# Sequence variants of a minibinder against a pyridoxamine 5'-phosphate oxidase domain protein

The target is a pyridoxamine 5'-phosphate oxidase N-terminal domain-containing protein from the Microgenomates group.

Target sequence: MRRWGRNKSYNISIHMENKAVEILKSNKYLSLGTTDGTIPWVAPVFYCMDESFNLYFISQLDSLHSIHMQKQSLVSFAVFDSHQPEGEGNGVQGDGTVALLEGDEITKGLTYYKTTFIKLDVVALSAPAPYRLFKITTNHFYILDPEAETDKRIEVAIK

Starting minibinder, 87 residues: GPDYEITKKQAEKLLREGILFTKDGNYKLEKEGKFIKAWQNFEGRWFLLATYVLSDDSTELNDEMEYQLKEFVKLLVFDFGIPPLKN

Folding the sequences together gives this model.
Amino acid sequence: MRRWGRNKSYNISIHMENKAVEILKSNKYLSLGTTDGTIPWVAPVFYCMDESFNLYFISQLDSLHSIHMQKQSLVSFAVFDSHQPEGEGNGVQGDGTVALLEGDEITKGLTYYKTTFIKLDVVALSAPAPYRLFKITTNHFYILDPEAETDKRIEVAIK
Amino acid sequence: GPDYEITKKQAEKLLREGILFTKDGNYKLEKEGKFIKAWQNFEGRWFLLATYVLSDDSTELNDEMEYQLKEFVKLLVFDFGIPPLKN
Repeated sequence: MRRWGRNKSYNISIHMENKAVEILKSNKYLSLGTTDGTIPWVAPVFYCMDESFNLYFISQLDSLHSIHMQKQSLVSFAVFDSHQPEGEGNGVQGDGTVALLEGDEITKGLTYYKTTFIKLDVVALSAPAPYRLFKITTNHFYILDPEAETDKRIEVAIK
Repeated sequence: GPDYEITKKQAEKLLREGILFTKDGNYKLEKEGKFIKAWQNFEGRWFLLATYVLSDDSTELNDEMEYQLKEFVKLLVFDFGIPPLKN
């Protein structure tokens, strides 16, 4: 059977990929899902993003999501605009592996914070200070398929 | 405005007095020329969180400096979760 709809599927896939990128670039917070293997937790974090769509955020080590991330590295996340009109909402869901950044990794991660007049300090993101910089190496991204007759999420390949 | 934004009066105080603490005393903004430095006191030690570069060294608030300070305080609230500034 020929794949007669390949060009149409390709154009739909590009549209979904562009929509996912638009959502990720136009929002400031993600909802971070963590667990210690038993207790699930959700925490909002202010994030930035590198050119490979990995996600970075600052948190204190004694926060519950930070405690979870120090015990095991698998995380999930959602990014959406809560001000969208009812029935028009879409969001990005995803997962990845989180790591606490140290040394030169902090300096590199801070280059993705896009404010040109604000310099974040590496010392405040290192021991013995209470804050750390975390990186989610993202693995999968999903978006709601607007062409489906039901609420179906599809994976998008934006990395 | 909301407690997570610096007010005009707070910004004027920071520019003229050179310092502004959070209500809990654990954070401060300090002016050093064009630089506004944000610090956290943690276990008796002050850690520099961030430095903002103002467009000029004036002690008189203008619209651009007010915008800059509001953006800086938003970052401190969003990234570090600082509590409200003193009035």

The binder's fourth strand runs alongside the target, with binder L49, T51 and V53 forming backbone hydrogen bonds to target D121, K119 and F117, respectively. Its second helix covers a largely hydrophobic surface that includes target Y29, F46, I58, I118 and L120, while other binder side chains meet target P128 through Y131.

Structures and outcomes here are computed, not measured: each effect is inferred from how a predicted interface is rated. Every trial starts from the incumbent, the best design so far, and all replacements are in the binder.

## 1. Y52L

Y52, on the fourth strand, touches target F117 and I118. With leucine here, the design ranks far better and becomes the incumbent. L52 touches only target F117, which now also meets Y67, Q68 and E71 of the binder's second helix. The smaller side chain probably makes room for strand and helix to close around that ring.

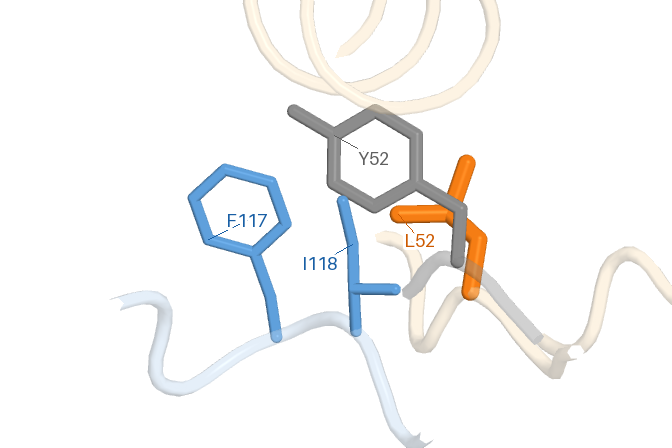
Y52L beside target F117 and I118, with the old side chain gray, the new one orange and target residues blue. Dashes in these pictures mark polar contacts in a single prediction; the discussion ignores those that don't recur across predictions.

## 2. F80V

F80, in the second helix, rests against target I58, L120 and Y131, and its backbone hydrogen-bonds to that tyrosine. Valine is predicted to be very harmful, so F80 stays. V80 keeps the hydrogen bond but reaches only target Y131, which loses its contact with binder L49. Valine seems too short to span this hydrophobic patch.

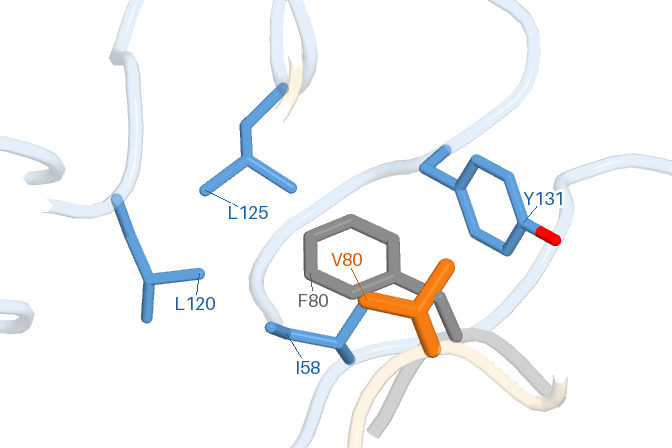
F80V among target I58, L120, L125 and Y131.

## 3. L75W

L75 projects from the second helix onto target I118 and L120. The calculation strongly disfavors tryptophan, and it is dropped. W75 touches the same residues, but binder L48 and L49 lose target D121, backbone hydrogen bond included, and binder A50 loses target L120. Although binder V53 gains target K119, the bulky ring appears to pry part of the strand away.

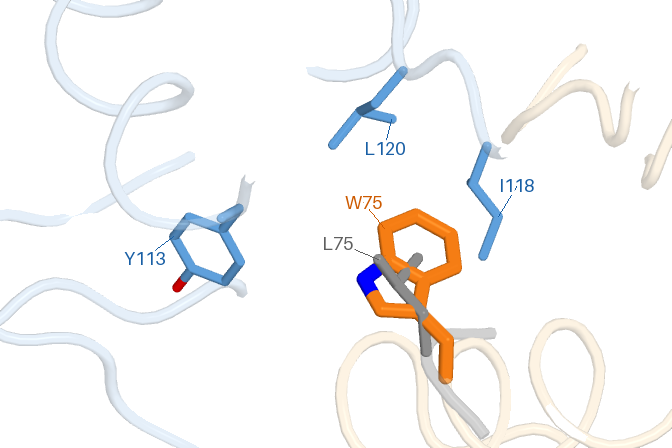
L75W near target Y113, I118 and L120.

## 4. F78R/F80V

In the second helix, F78 lies against target F46, and F80 against target I58, L120 and Y131. The double variant ranks far worse and is set aside. The prediction cannot place it reliably, so there are no new contacts to interpret. F80V was very costly alone and could account for the drop.

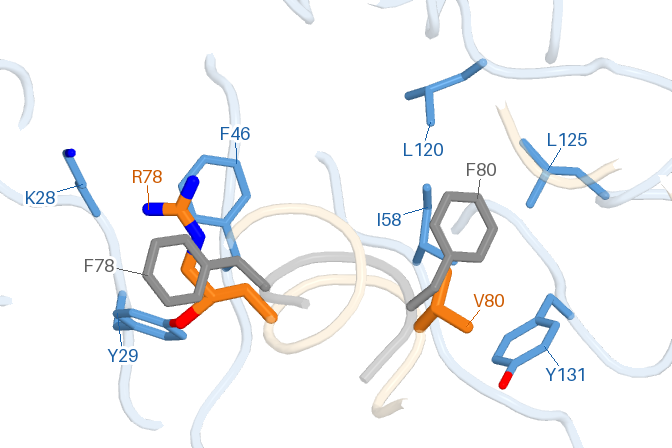
F78R/F80V with target residues including Y29, F46, I58, L120 and Y131.

## 5. F78R

This trial isolates the replacement of F78, the ring that touches target F46. Arginine is predicted to be harmless but brings no gain, so the incumbent stands. R78 still meets target F46, plausibly through the hydrocarbon part of its side chain. This points to F80V as the main liability in the preceding pair.

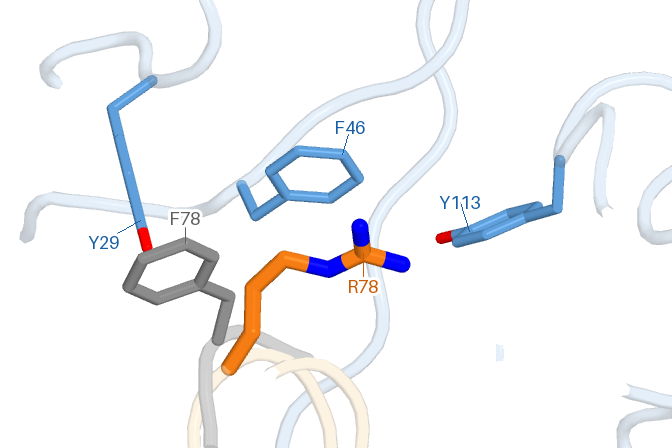
F78R beside target Y29, F46 and Y113.

## 6. A50V

A50 points from the fourth strand toward target L120. The valine variant is expected to be a weaker binder and is not kept. V50 retains that contact, and binder Q40 and F47 gain target Q60 and P130, respectively. However, target D121 loses both its contact with binder L48 and its backbone bond to binder L49. Even modest extra bulk may hold the backbones apart.

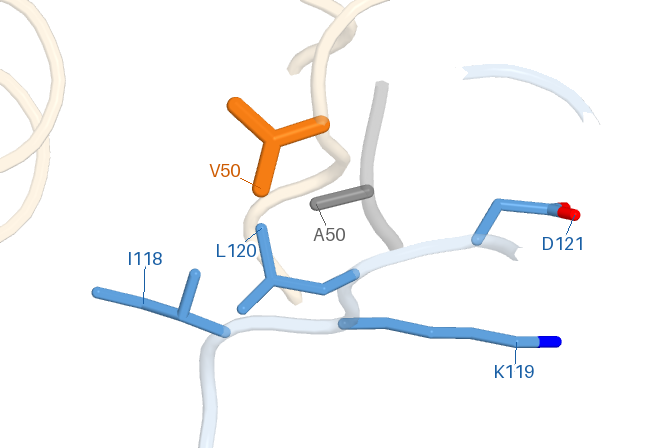
A50V alongside target I118, K119, L120 and D121.

## 7. Y67W/F78L

Both positions lie in the second helix, Y67 against target F117 and F78 against target F46. The pair ranks about level with the incumbent, which remains. W67 keeps the contact with target F117, and L78 touches target Y29 as well as F46. Each may be an adequate substitute, though opposing effects could also cancel.

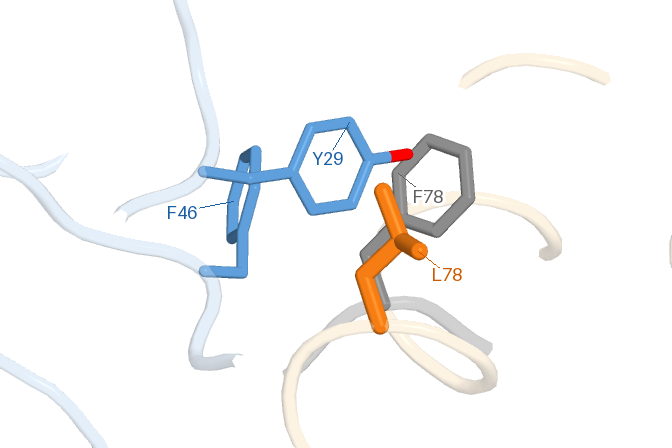
F78L next to target Y29 and F46.

## 8. F42W/L49Y

F42, on the third strand, touches target P130, while L49, on the fourth, touches target Y131 and pairs with the backbone of target D121. Together the replacements are predicted to be very harmful, and both are dropped.

W42 and Y49 still meet target P130 and Y131, but the backbone bond disappears. So do binder Y27's hydrogen bond to target Y131 and the contacts of binder L48 and A50, although binder V53 and L75 gain others. Crowding is a likely cause, but neither ring can be blamed individually.

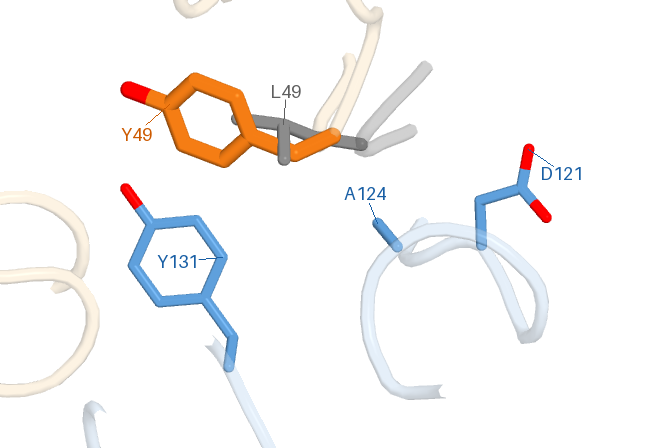
L49Y with target D121, A124 and Y131.

## 9. A50W

The methyl group of A50 sits against target L120, between binder residues that bond to the target backbone. Tryptophan ranks far worse, and alanine stays. No dependable arrangement of the complex emerges. Taken with A50V, this suggests that the paired backbones leave room for only a very small side chain.

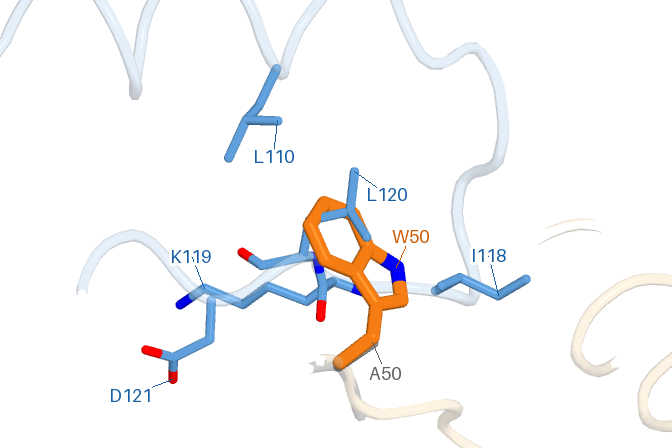
A50W laid onto the incumbent's pose, near target L110 and I118 through D121.

## 10. L52K

L52 touches target F117 from the fourth strand. With lysine, the design is expected to be a much weaker binder, so leucine is retained. K52 meets target I118 instead, and binder Q68 and E71 lose target F117. A long, charged side chain probably makes a poor lining for the space around that aromatic ring.

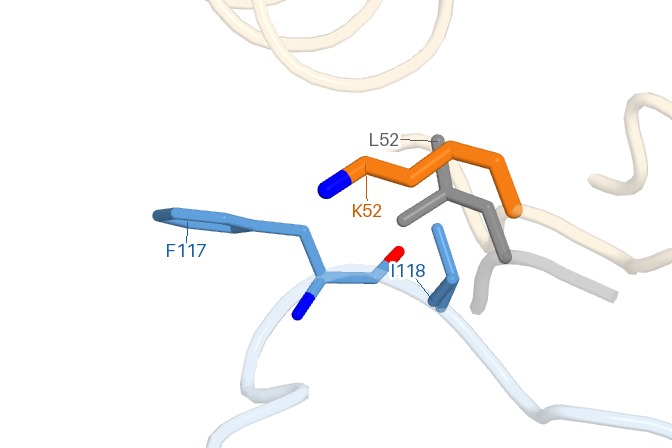
L52K beside target F117 and I118.

## 11. L48K/F78Q

L48, on the fourth strand, lies against the acidic target D121, and F78, in the second helix, against target F46. The calculation favors this pair, and both replacements enter the incumbent.

K48 adds a salt bridge to target D121, and Q78 still touches target F46. Binder K74 also comes near target K28, a potentially repulsive pairing. The salt bridge is a plausible source of the gain, but neither replacement is tested alone.

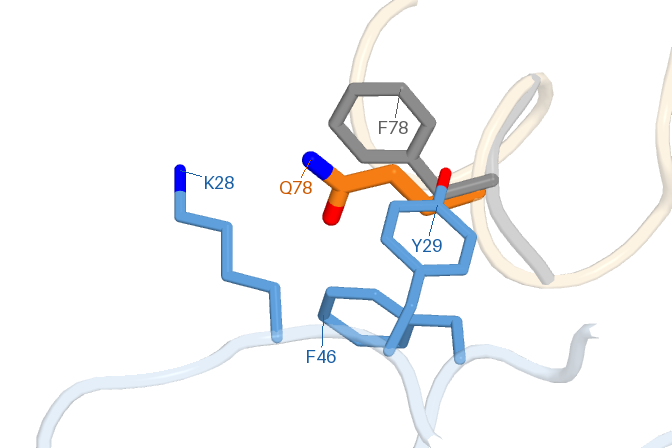
F78Q near target K28, Y29 and F46.

## 12. L75Y

L75 makes hydrophobic contact with target I118 and L120. Tyrosine is predicted to be harmful and is not adopted. Y75 keeps both partners and adds target T115, so the contacts alone do not explain the drop. Since tryptophan also fares poorly, this helix position may suit leucine's shape better than a large aromatic ring.

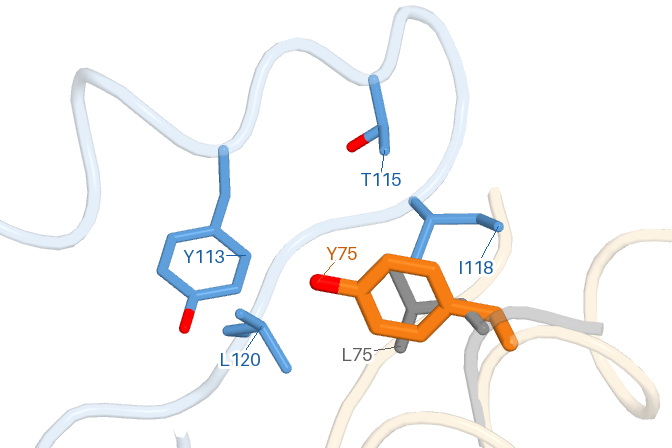
L75Y among target Y113, T115, I118 and L120.

## 13. Y27M/Q78V

Y27, on the second strand, hydrogen-bonds to target Y131, and Q78 touches target F46. The variant ranks worse, leaving the incumbent in place.

M27 has no consistent partner, whereas V78 meets target Y29, V45 and F46. Binder Q40 and F80 gain hydrogen bonds to target Y131 and Q60, respectively, and binder E71 forms a salt bridge with target K28. Losing the tyrosine's hydrogen bond may outweigh all this, though the two replacements cannot be separated.

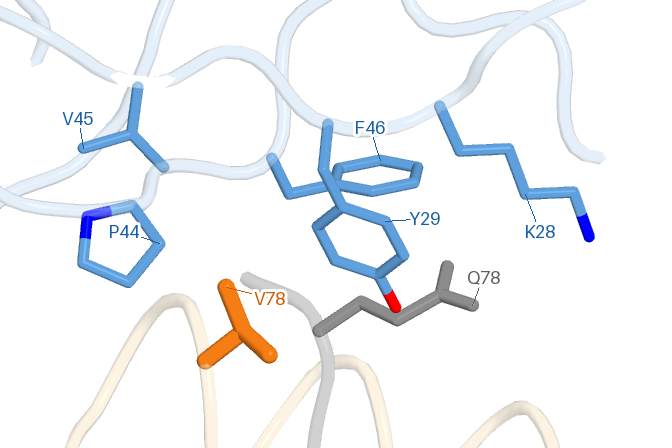
Q78V with target K28, Y29, P44, V45 and F46.

## 14. T51F/Q68L

T51, on the fourth strand, pairs with the backbone of target K119, and Q68, in the second helix, touches target F117. The combination is heavily disfavored by the calculation and is discarded. Its position on the target is too uncertain to reveal why. Phenylalanine might disturb the strand pairing, leucine might alter the fit around target F117, or both.

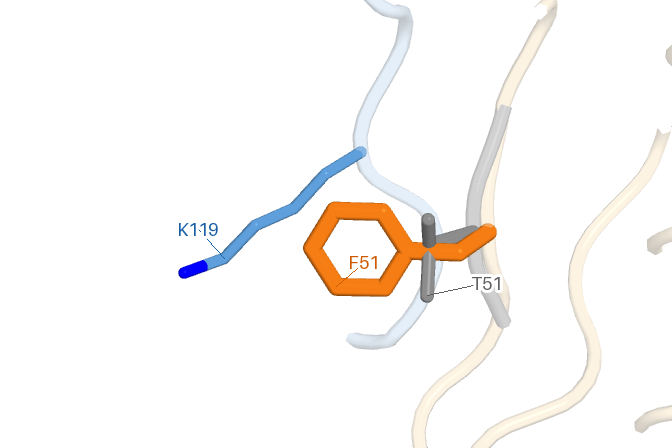
T51F laid onto the incumbent's pose, beside target K119.

## 15. R45K

R45, on the fourth strand, only grazes target P128. Lysine leaves the ranking essentially unchanged and is not carried forward. K45 makes no lasting contact with the target. Exchanging one positive side chain for another at the rim of the interface probably alters little.

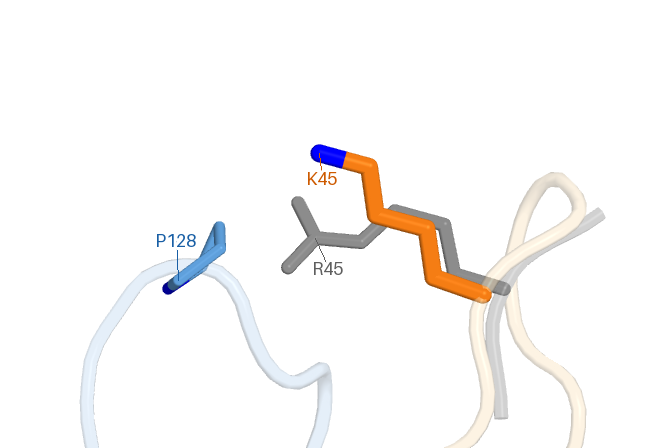
R45K near target P128.

## 16. D79A

D79, in the second helix, lies against target F46 and I58. Alanine is predicted to be helpful and joins the incumbent. A79 only brushes those residues, but binder L75 now reaches target F46, and binder Q78 reaches target Y29. Removing the carboxylate probably avoids the cost of burying a charge against hydrophobic groups and lets the helix settle.

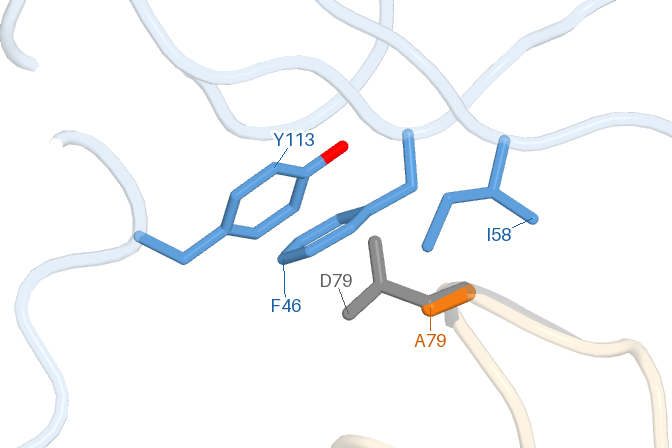
D79A beside target F46, I58 and Y113.

## 17. Q78E

Q78 now touches target Y29 and F46. Glutamate ranks about the same, so glutamine stays. E78 keeps both contacts and adds a salt bridge to target K28. The attraction may be offset by the cost of drawing the charged groups out of water.

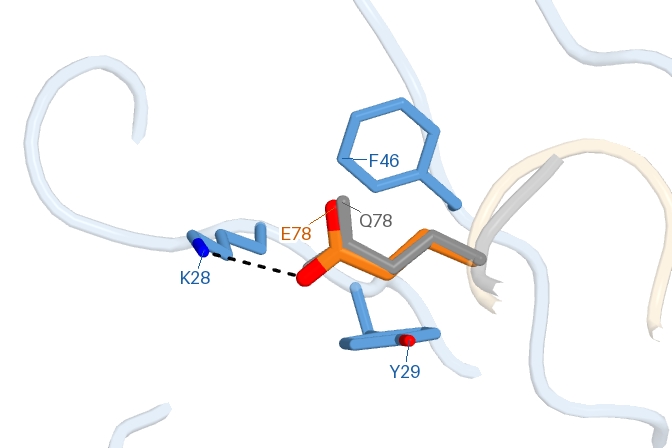
Q78E with target K28, Y29 and F46.

## The final design and what the target wants

The best design overall carries L48K/Y52L/F78Q/D79A. It ranks far better than the start, and its interface is predicted with confidence.

Final sequence: GPDYEITKKQAEKLLREGILFTKDGNYKLEKEGKFIKAWQNFEGRWFKLATLVLSDDSTELNDEMEYQLKEFVKLLVQAFGIPPLKN

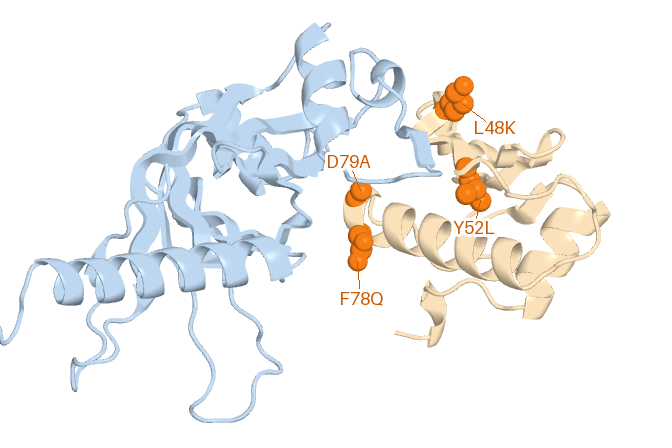
The final complex, with the target pale blue, the binder pale orange and the side chains that differ from the start as orange spheres.

The predictions favor a binder strand whose positions 49, 51 and 53 stay paired with the backbone of target D121, K119 and F117. Along that strand, they prefer a small alanine at 50 and leucine at 52, which joins binder Y67, Q68 and E71 around target F117. Lysine at 48, opposite target D121, is favored in combination with glutamine at 78.

On the binder's helix, the preferred residues are leucine at 75, alanine over aspartate at 79, and phenylalanine at 80 to span target I58, L120 and Y131. Binder Y27 and its hydrogen bond appear worth keeping, though that evidence comes from a double replacement. Binder position 78 accepts varied chemistry, and 45 takes either arginine or lysine.

The calculation disfavors added bulk at binder positions 50 and 75, tyrosine or lysine at 52, and valine at 80, as well as the pairs F42W/L49Y and T51F/Q68L. Extra contacts do not reliably improve the ranking. The predictions most consistently favor intact backbone pairing, supported by hydrophobic side chains sized to the space available.